Engineer: The target is a UPF0033 domain-containing protein from Chloroflexota, possibly just one domain of it: MDRRQSDRTYQLIGCPDFLSHRKGIPMALKQLDVRGEICPYPMMKTVQALKKLSPADQGLEVITDHAPALETIPTQAARLGYQATIEETGSPEWRITLTRS

The starting nanobody, numbered sequentially along its chain: QVQLVESGGGLVQAGGSLRLSCTASGRTSSILDMAWFRQAPGKERDRVSAIIWSVGETWYHDSVKGRFTISRDNAKNTVYLQMNSLKPEDTAVYYCAAARLFFAETESEFDYWGQGTQVTVSS

Backbone model:
Amino acid sequence: MDRRQSDRTYQLIGCPDFLSHRKGIPMALKQLDVRGEICPYPMMKTVQALKKLSPADQGLEVITDHAPALETIPTQAARLGYQATIEETGSPEWRITLTRS
Amino acid sequence: QVQLVESGGGLVQAGGSLRLSCTASGRTSSILDMAWFRQAPGKERDRVSAIIWSVGETWYHDSVKGRFTISRDNAKNTVYLQMNSLKPEDTAVYYCAAARLFFAETESEFDYWGQGTQVTVSS
């Protein structure tokens, strides 16, 4: 049944075939999926992830379907020295890209 | 903005207990984290314990684990630090601090500070 079981080949951070693989992305961005989360968890989990980044990490991509996160995540990230860009990827779904200022 | 007032400090014998309180007033809805710091004479101010206001997740410095308990009363905008099995090395001025940032750790990440309350543990 489950064609989703190709997930074992699903991109993982640290494998050569990941979307976050350095050759395919100019910057090394970690990814965080917080879809289905509501206040305060998208913002809280984002800050937690940003604080765990190493100096070699360039930033974080956050996937959310919670519209208030579009205001709260950039505000928190700015405190930690990150700039945000927001791309709508669905309705409702956004990608918030946080990169070092 | 936000004012923090500590209470509950004092003199206690080693092995004794004290409970510190910190009441927040003003624009308290902006507070995401609260913490207790302490500073002994001639030492840096160190974070003792912290709590994420909205979810109640806690953190403790290793030197106080098992002896100190941080808790909150959201209705009173108050955070408590229950200090049991006190030792002379716990003697310090204890400061309540609040942050508009989740997982605040360093002094610079805390936006609001109380004036401190003295805790003295005699042997």

Analyst: All structures and binding outcomes here are computed predictions, not experimental measurements.

Engineer: What do the mutations F102→L and S108→A do in the nanobody's CDR3?

Analyst: Computed binding falls sharply. In the reference, our best design so far, F102 rests against the target's P40, M43, M44 and V47 and makes a backbone hydrogen bond to Q76, while S108 only grazes R79. The variant has no reliable pose, and neither mutation can be blamed individually.

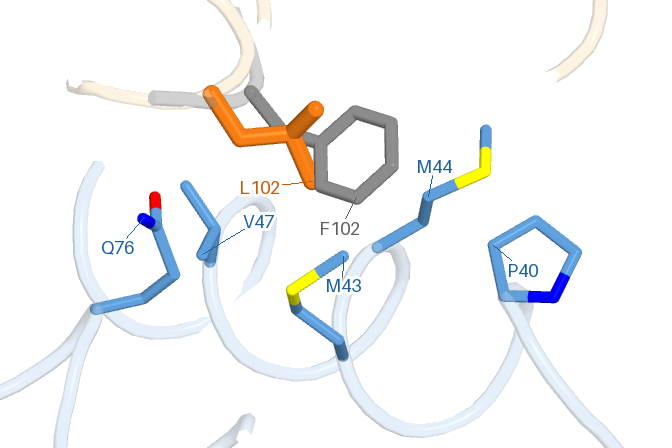
F102→L near the target's P40, M43, M44, V47 and Q76, with the old side chain gray, the new one orange and target residues blue. In every panel, a dashed line is a polar contact in that particular model; the text counts only contacts that most of the models share.

Engineer: And L101→D, in the same loop?

Analyst: That is expected to hurt. L101 lies against the target's V47, R79 and L80, and aspartate leaves the pose uncertain. A charge probably suits the valine and leucine poorly, even with an arginine nearby.

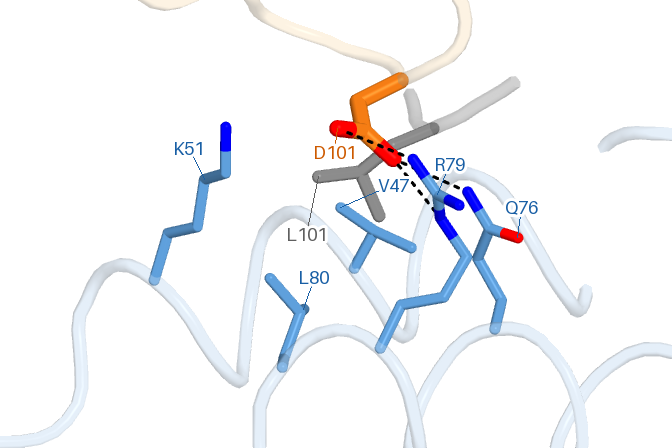
L101→D with the target's V47, K51, Q76, R79 and L80.

Engineer: What about I52→E in CDR2?

Analyst: It is predicted to bind far more weakly. Isoleucine contacts the target's M44, whereas glutamate yields no dependable pose. Burying a carboxylate against methionine is likely costly.

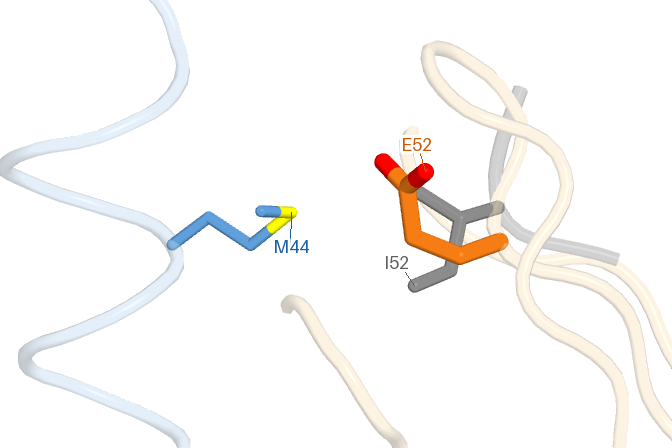
I52→E beside the target's M44.

Engineer: How does F103→N in CDR3 fare?

Analyst: Computed binding drops steeply. F103 spans the target's M44, V47, Q48 and K51, with a backbone hydrogen bond to K51. The variant cannot be placed confidently; presumably asparagine is too short and polar to cover that helical surface.

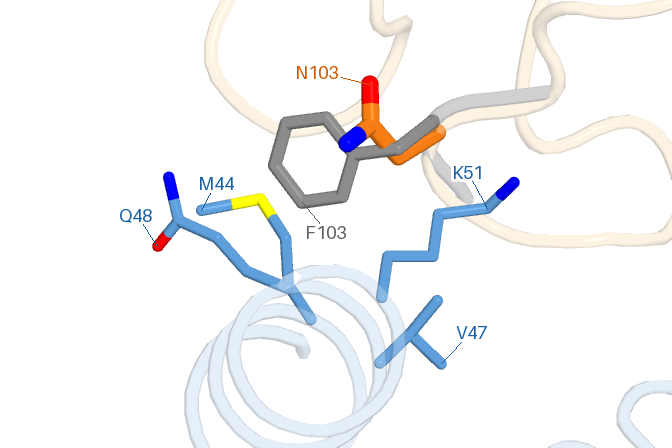
F103→N, laid onto the earlier design's pose, with the target's M44, V47, Q48 and K51.

Engineer: And F103→M?

Analyst: It is expected to be a weaker binder. Methionine keeps the backbone bond to K51 but packs against only M44. The nanobody's V55 trades the target's Y41 for P40, I52 loses M44, and L101 loses R79. Hydrophobicity alone seems insufficient here; a broad ring may matter.

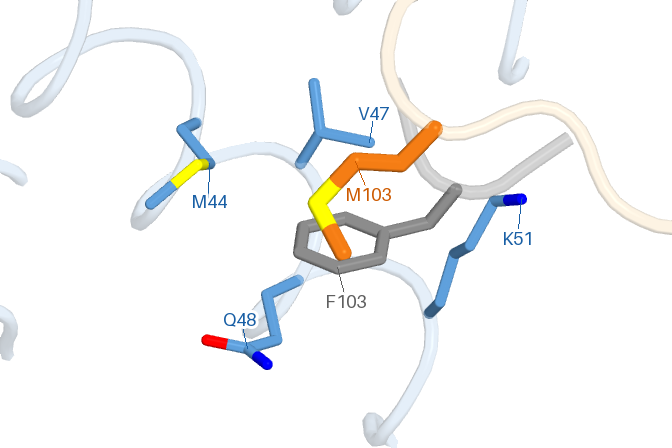
F103→M with the target's M44, V47, Q48 and K51.

Engineer: What happens with F102→S?

Analyst: This is expected to hurt badly, and no trustworthy pose emerges. A small, polar serine probably cannot replace phenylalanine on the nonpolar patch formed by the target's P40, M43, M44 and V47.

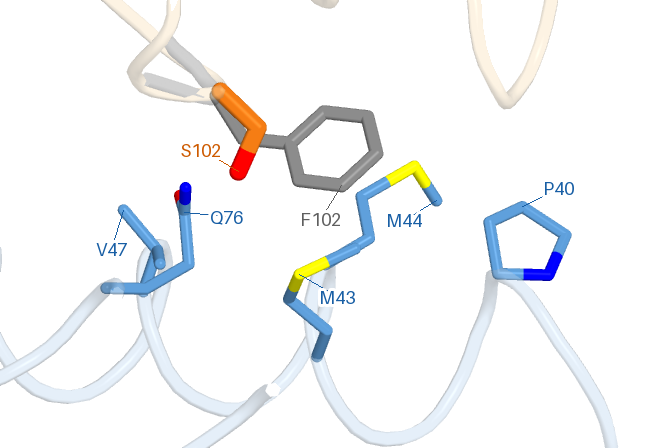
F102→S, laid onto the earlier design's pose, with the target's P40, M43, M44, V47 and Q76.

Engineer: How about F103→Y?

Analyst: Computed binding goes up, and this becomes the reference. Tyrosine keeps the packing on the target's M44, V47 and Q48 and the backbone bond to K51, though it no longer packs against that lysine. Its hydroxyl may suit the polar edge of the patch, but no new contact explains the gain.

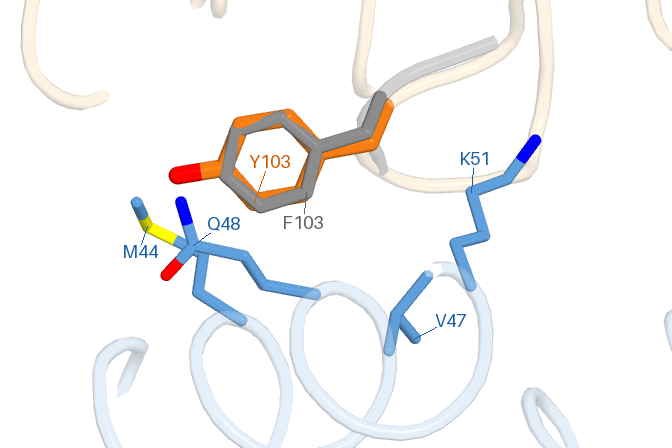
F103→Y with the target's M44, V47, Q48 and K51.

Engineer: With Y103 in place, what does I52→T do?

Analyst: The variant is predicted to bind more weakly. Threonine only brushes the target's M44, and the nanobody's F102 loses its contact with V47. As with glutamate, a more polar side chain seems a poorer neighbor for the methionine.

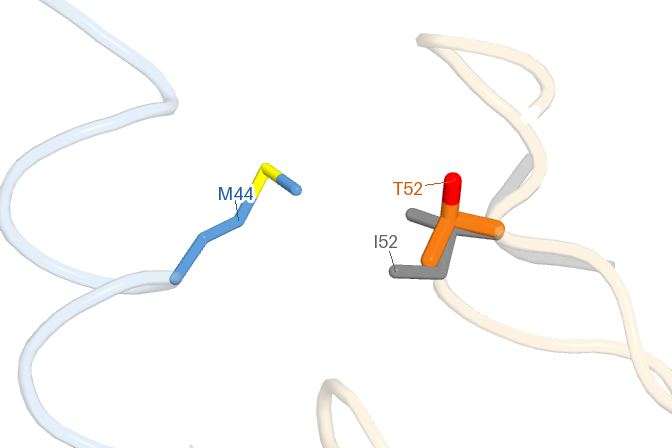
I52→T beside the target's M44.

Engineer: And F102→Y together with Y103→E?

Analyst: That is expected to be a much weaker binder, with no settled pose. Both reference rings lie on the target's M44 and V47. Adding a hydroxyl to one and replacing the other with a charge may spoil that nonpolar contact, though their effects cannot be separated.

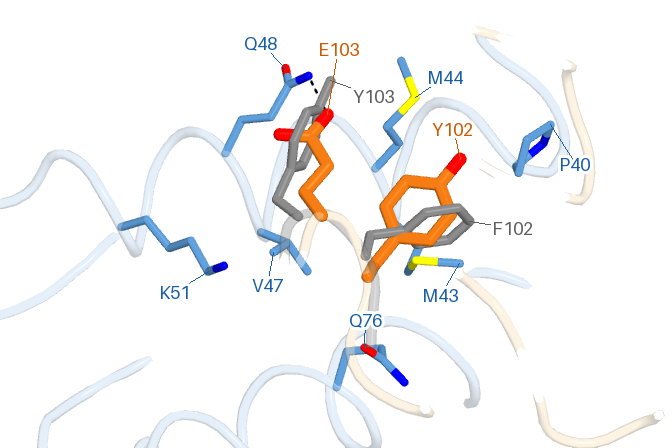
F102→Y and Y103→E with the target's P40, M43, M44, V47, Q48, K51 and Q76.

Engineer: What about D111→K in CDR3?

Analyst: Computed binding goes down. D111 forms a salt bridge with the target's R79, while lysine finds no lasting contact. A backbone hydrogen bond to R79 also passes from the nanobody's E109 to R100. The reversal plausibly replaces attraction with repulsion.

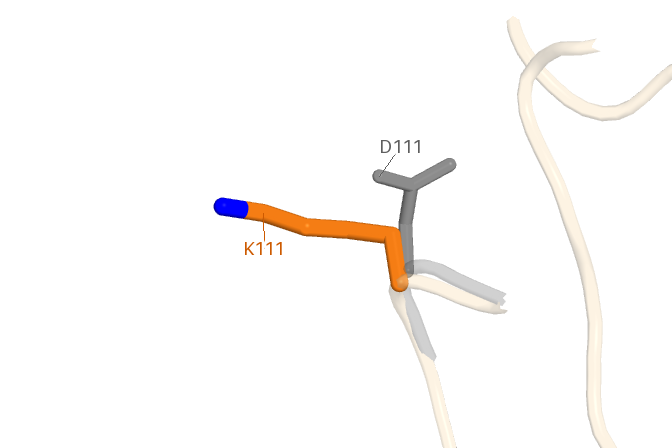
D111→K, with the old binder laid onto the new pose and no target residue close enough to draw.

Engineer: What comes of L32→A in CDR1 with F102→V?

Analyst: The pair is predicted to bind more tightly, so both join the reference. L32 only skims the target's Q76, and alanine makes no steady contact. Valine gives up P40 and M43, keeps M44, V47 and the backbone bond to Q76, and adds packing against Q76. The nanobody's R100 now leans on R79, and Y103 gains a hydrogen bond to Q48.

There are losses too: I52 leaves the target's M44, and R79 loses its salt bridge to D111 and backbone bond to E109. A compact, branched side chain may let the loop settle differently, but neither mutation can take the credit alone.

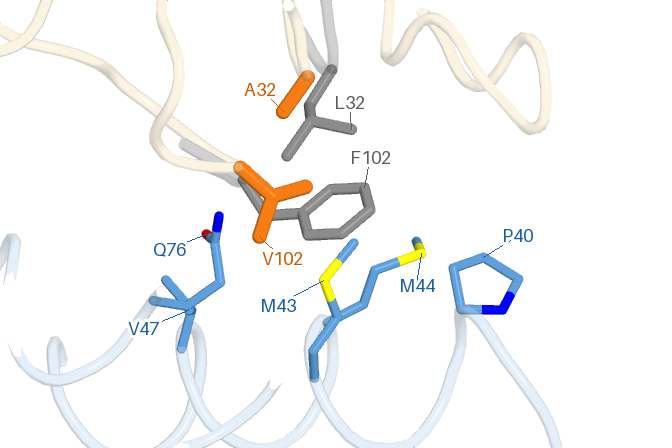
F102→V and L32→A with the target's P40, M43, M44, V47 and Q76.

Engineer: And A104→V with E105→Y, in CDR3?

Analyst: Together they are expected to hurt severely. A104 has only a glancing contact with the target's K51, while E105 forms a salt bridge to it. The variant's pose is unreliable. Losing the charge pair is a plausible cause, as is crowding by the larger residues.

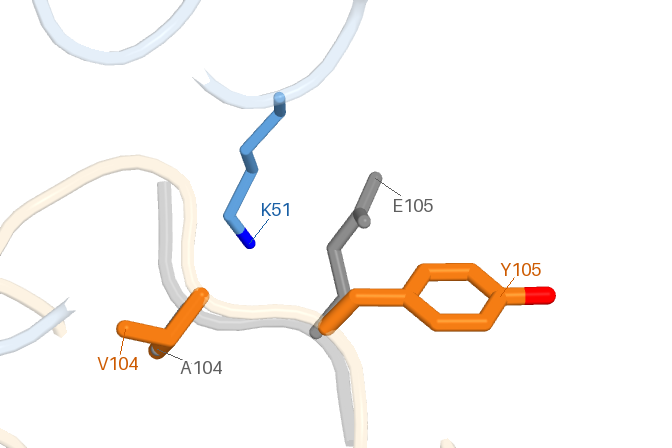
E105→Y and A104→V, laid onto the earlier design's pose, with the target's K51.

Engineer: How do S54→W in CDR2 and R100→E in CDR3 fare?

Analyst: Computed binding is about the same, so the reference stays. Tryptophan, like serine, hardly reaches the target's P40. Glutamate keeps the backbone bond to Q76 and the packing on R79, and turns a like-charge encounter with R79 into a salt bridge. The nanobody's D111 regains its bridge too. These contacts don't explain the level outcome; the mutations might offset each other.

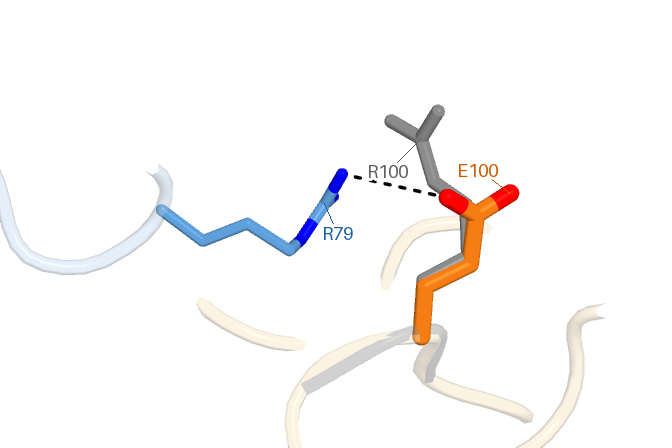
R100→E beside the target's R79.

Engineer: What about L101→Y with E109→D?

Analyst: This variant is predicted to bind much more weakly and lacks a credible pose. L101 fits against the target's V47, R79 and L80, and E109 forms a salt bridge with K51. Tyrosine may be too bulky, or aspartate too short to reach.

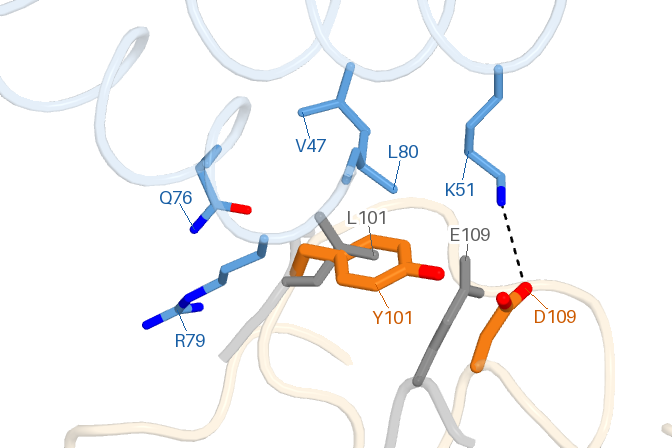
L101→Y and E109→D with the target's V47, K51, Q76, R79 and L80.

Engineer: And S54→A?

Analyst: It is expected to help and becomes the reference. Both serine and alanine only graze the target's P40, so the contacts leave the gain unexplained. Shedding a hydroxyl beside a nonpolar proline could contribute.

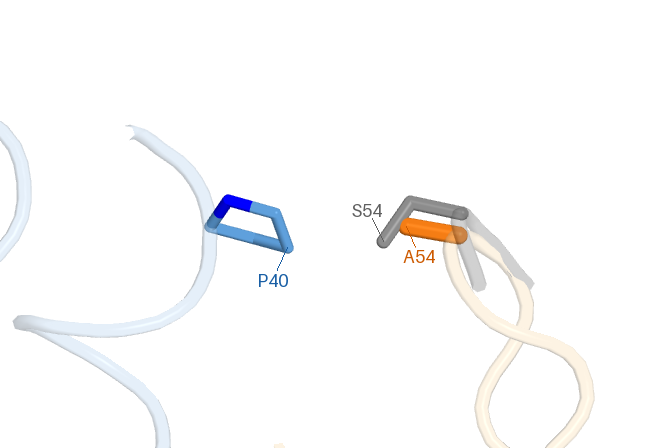
S54→A beside the target's P40.

Engineer: What does E109→Y do?

Analyst: Computed binding goes down a long way. Tyrosine reaches the target's L80 but gives up the salt bridge to K51, and the nanobody's V102 stops packing on Q76. The charge pair appears to be worth more than the added nonpolar contact.

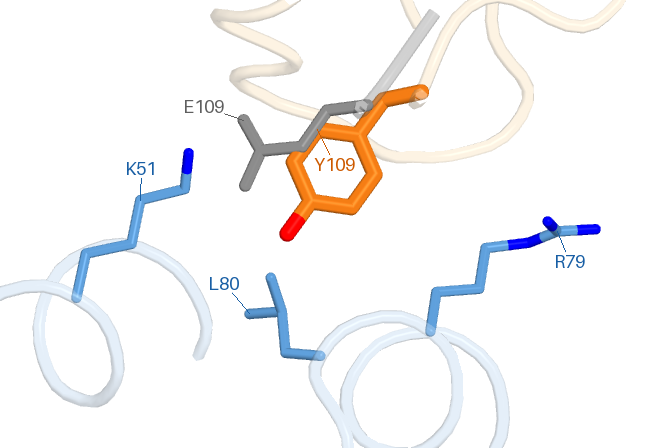
E109→Y with the target's K51, R79 and L80.

Engineer: Which design is best overall?

Analyst: The one carrying L32→A, S54→A, F102→V and F103→Y. It has a confidently modelled interface and is expected to be a far stronger binder than the start: QVQLVESGGGLVQAGGSLRLSCTASGRTSSIADMAWFRQAPGKERDRVSAIIWAVGETWYHDSVKGRFTISRDNAKNTVYLQMNSLKPEDTAVYYCAAARLVYAETESEFDYWGQGTQVTVSS

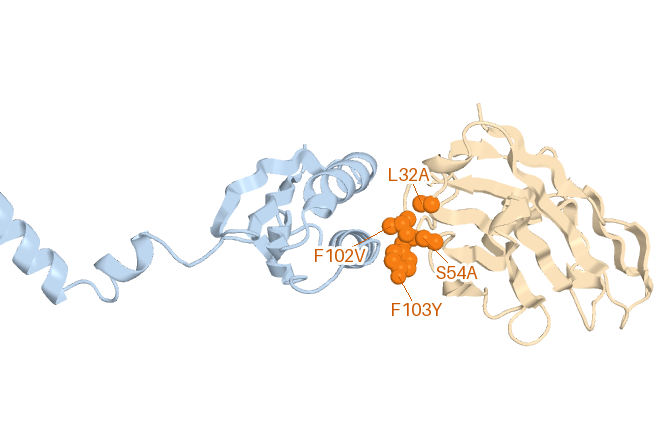
The whole final complex, with the target pale blue, the nanobody pale orange and the side chains that differ from the start as orange spheres.

Engineer: What does this target want from a binder?

Analyst: The predictions favor a CDR3 that covers the helical patch around the target's M44, V47 and L80, with backbone hydrogen bonds to Q76 and K51. On the nanobody, that means leucine at 101, a nonpolar residue at 102 and an aromatic ring at 103, preferably tyrosine, which can hydrogen-bond to the target's Q48. Valine at 102 is favored alongside A32, but leucine fares poorly alongside A108, so hydrophobicity is no guarantee.

At the edge, they favor glutamates at 105 and 109 facing the target's K51, with the clearer evidence at 109. In CDR2, they support keeping I52 nonpolar, alanine at 54, and retaining V55 against the target's P40 and M44. They disfavor polar or charged replacements at 52, 101 and 102, losing the ring at 103, removing the salt bridges to K51, and putting lysine at 111 near the target's R79.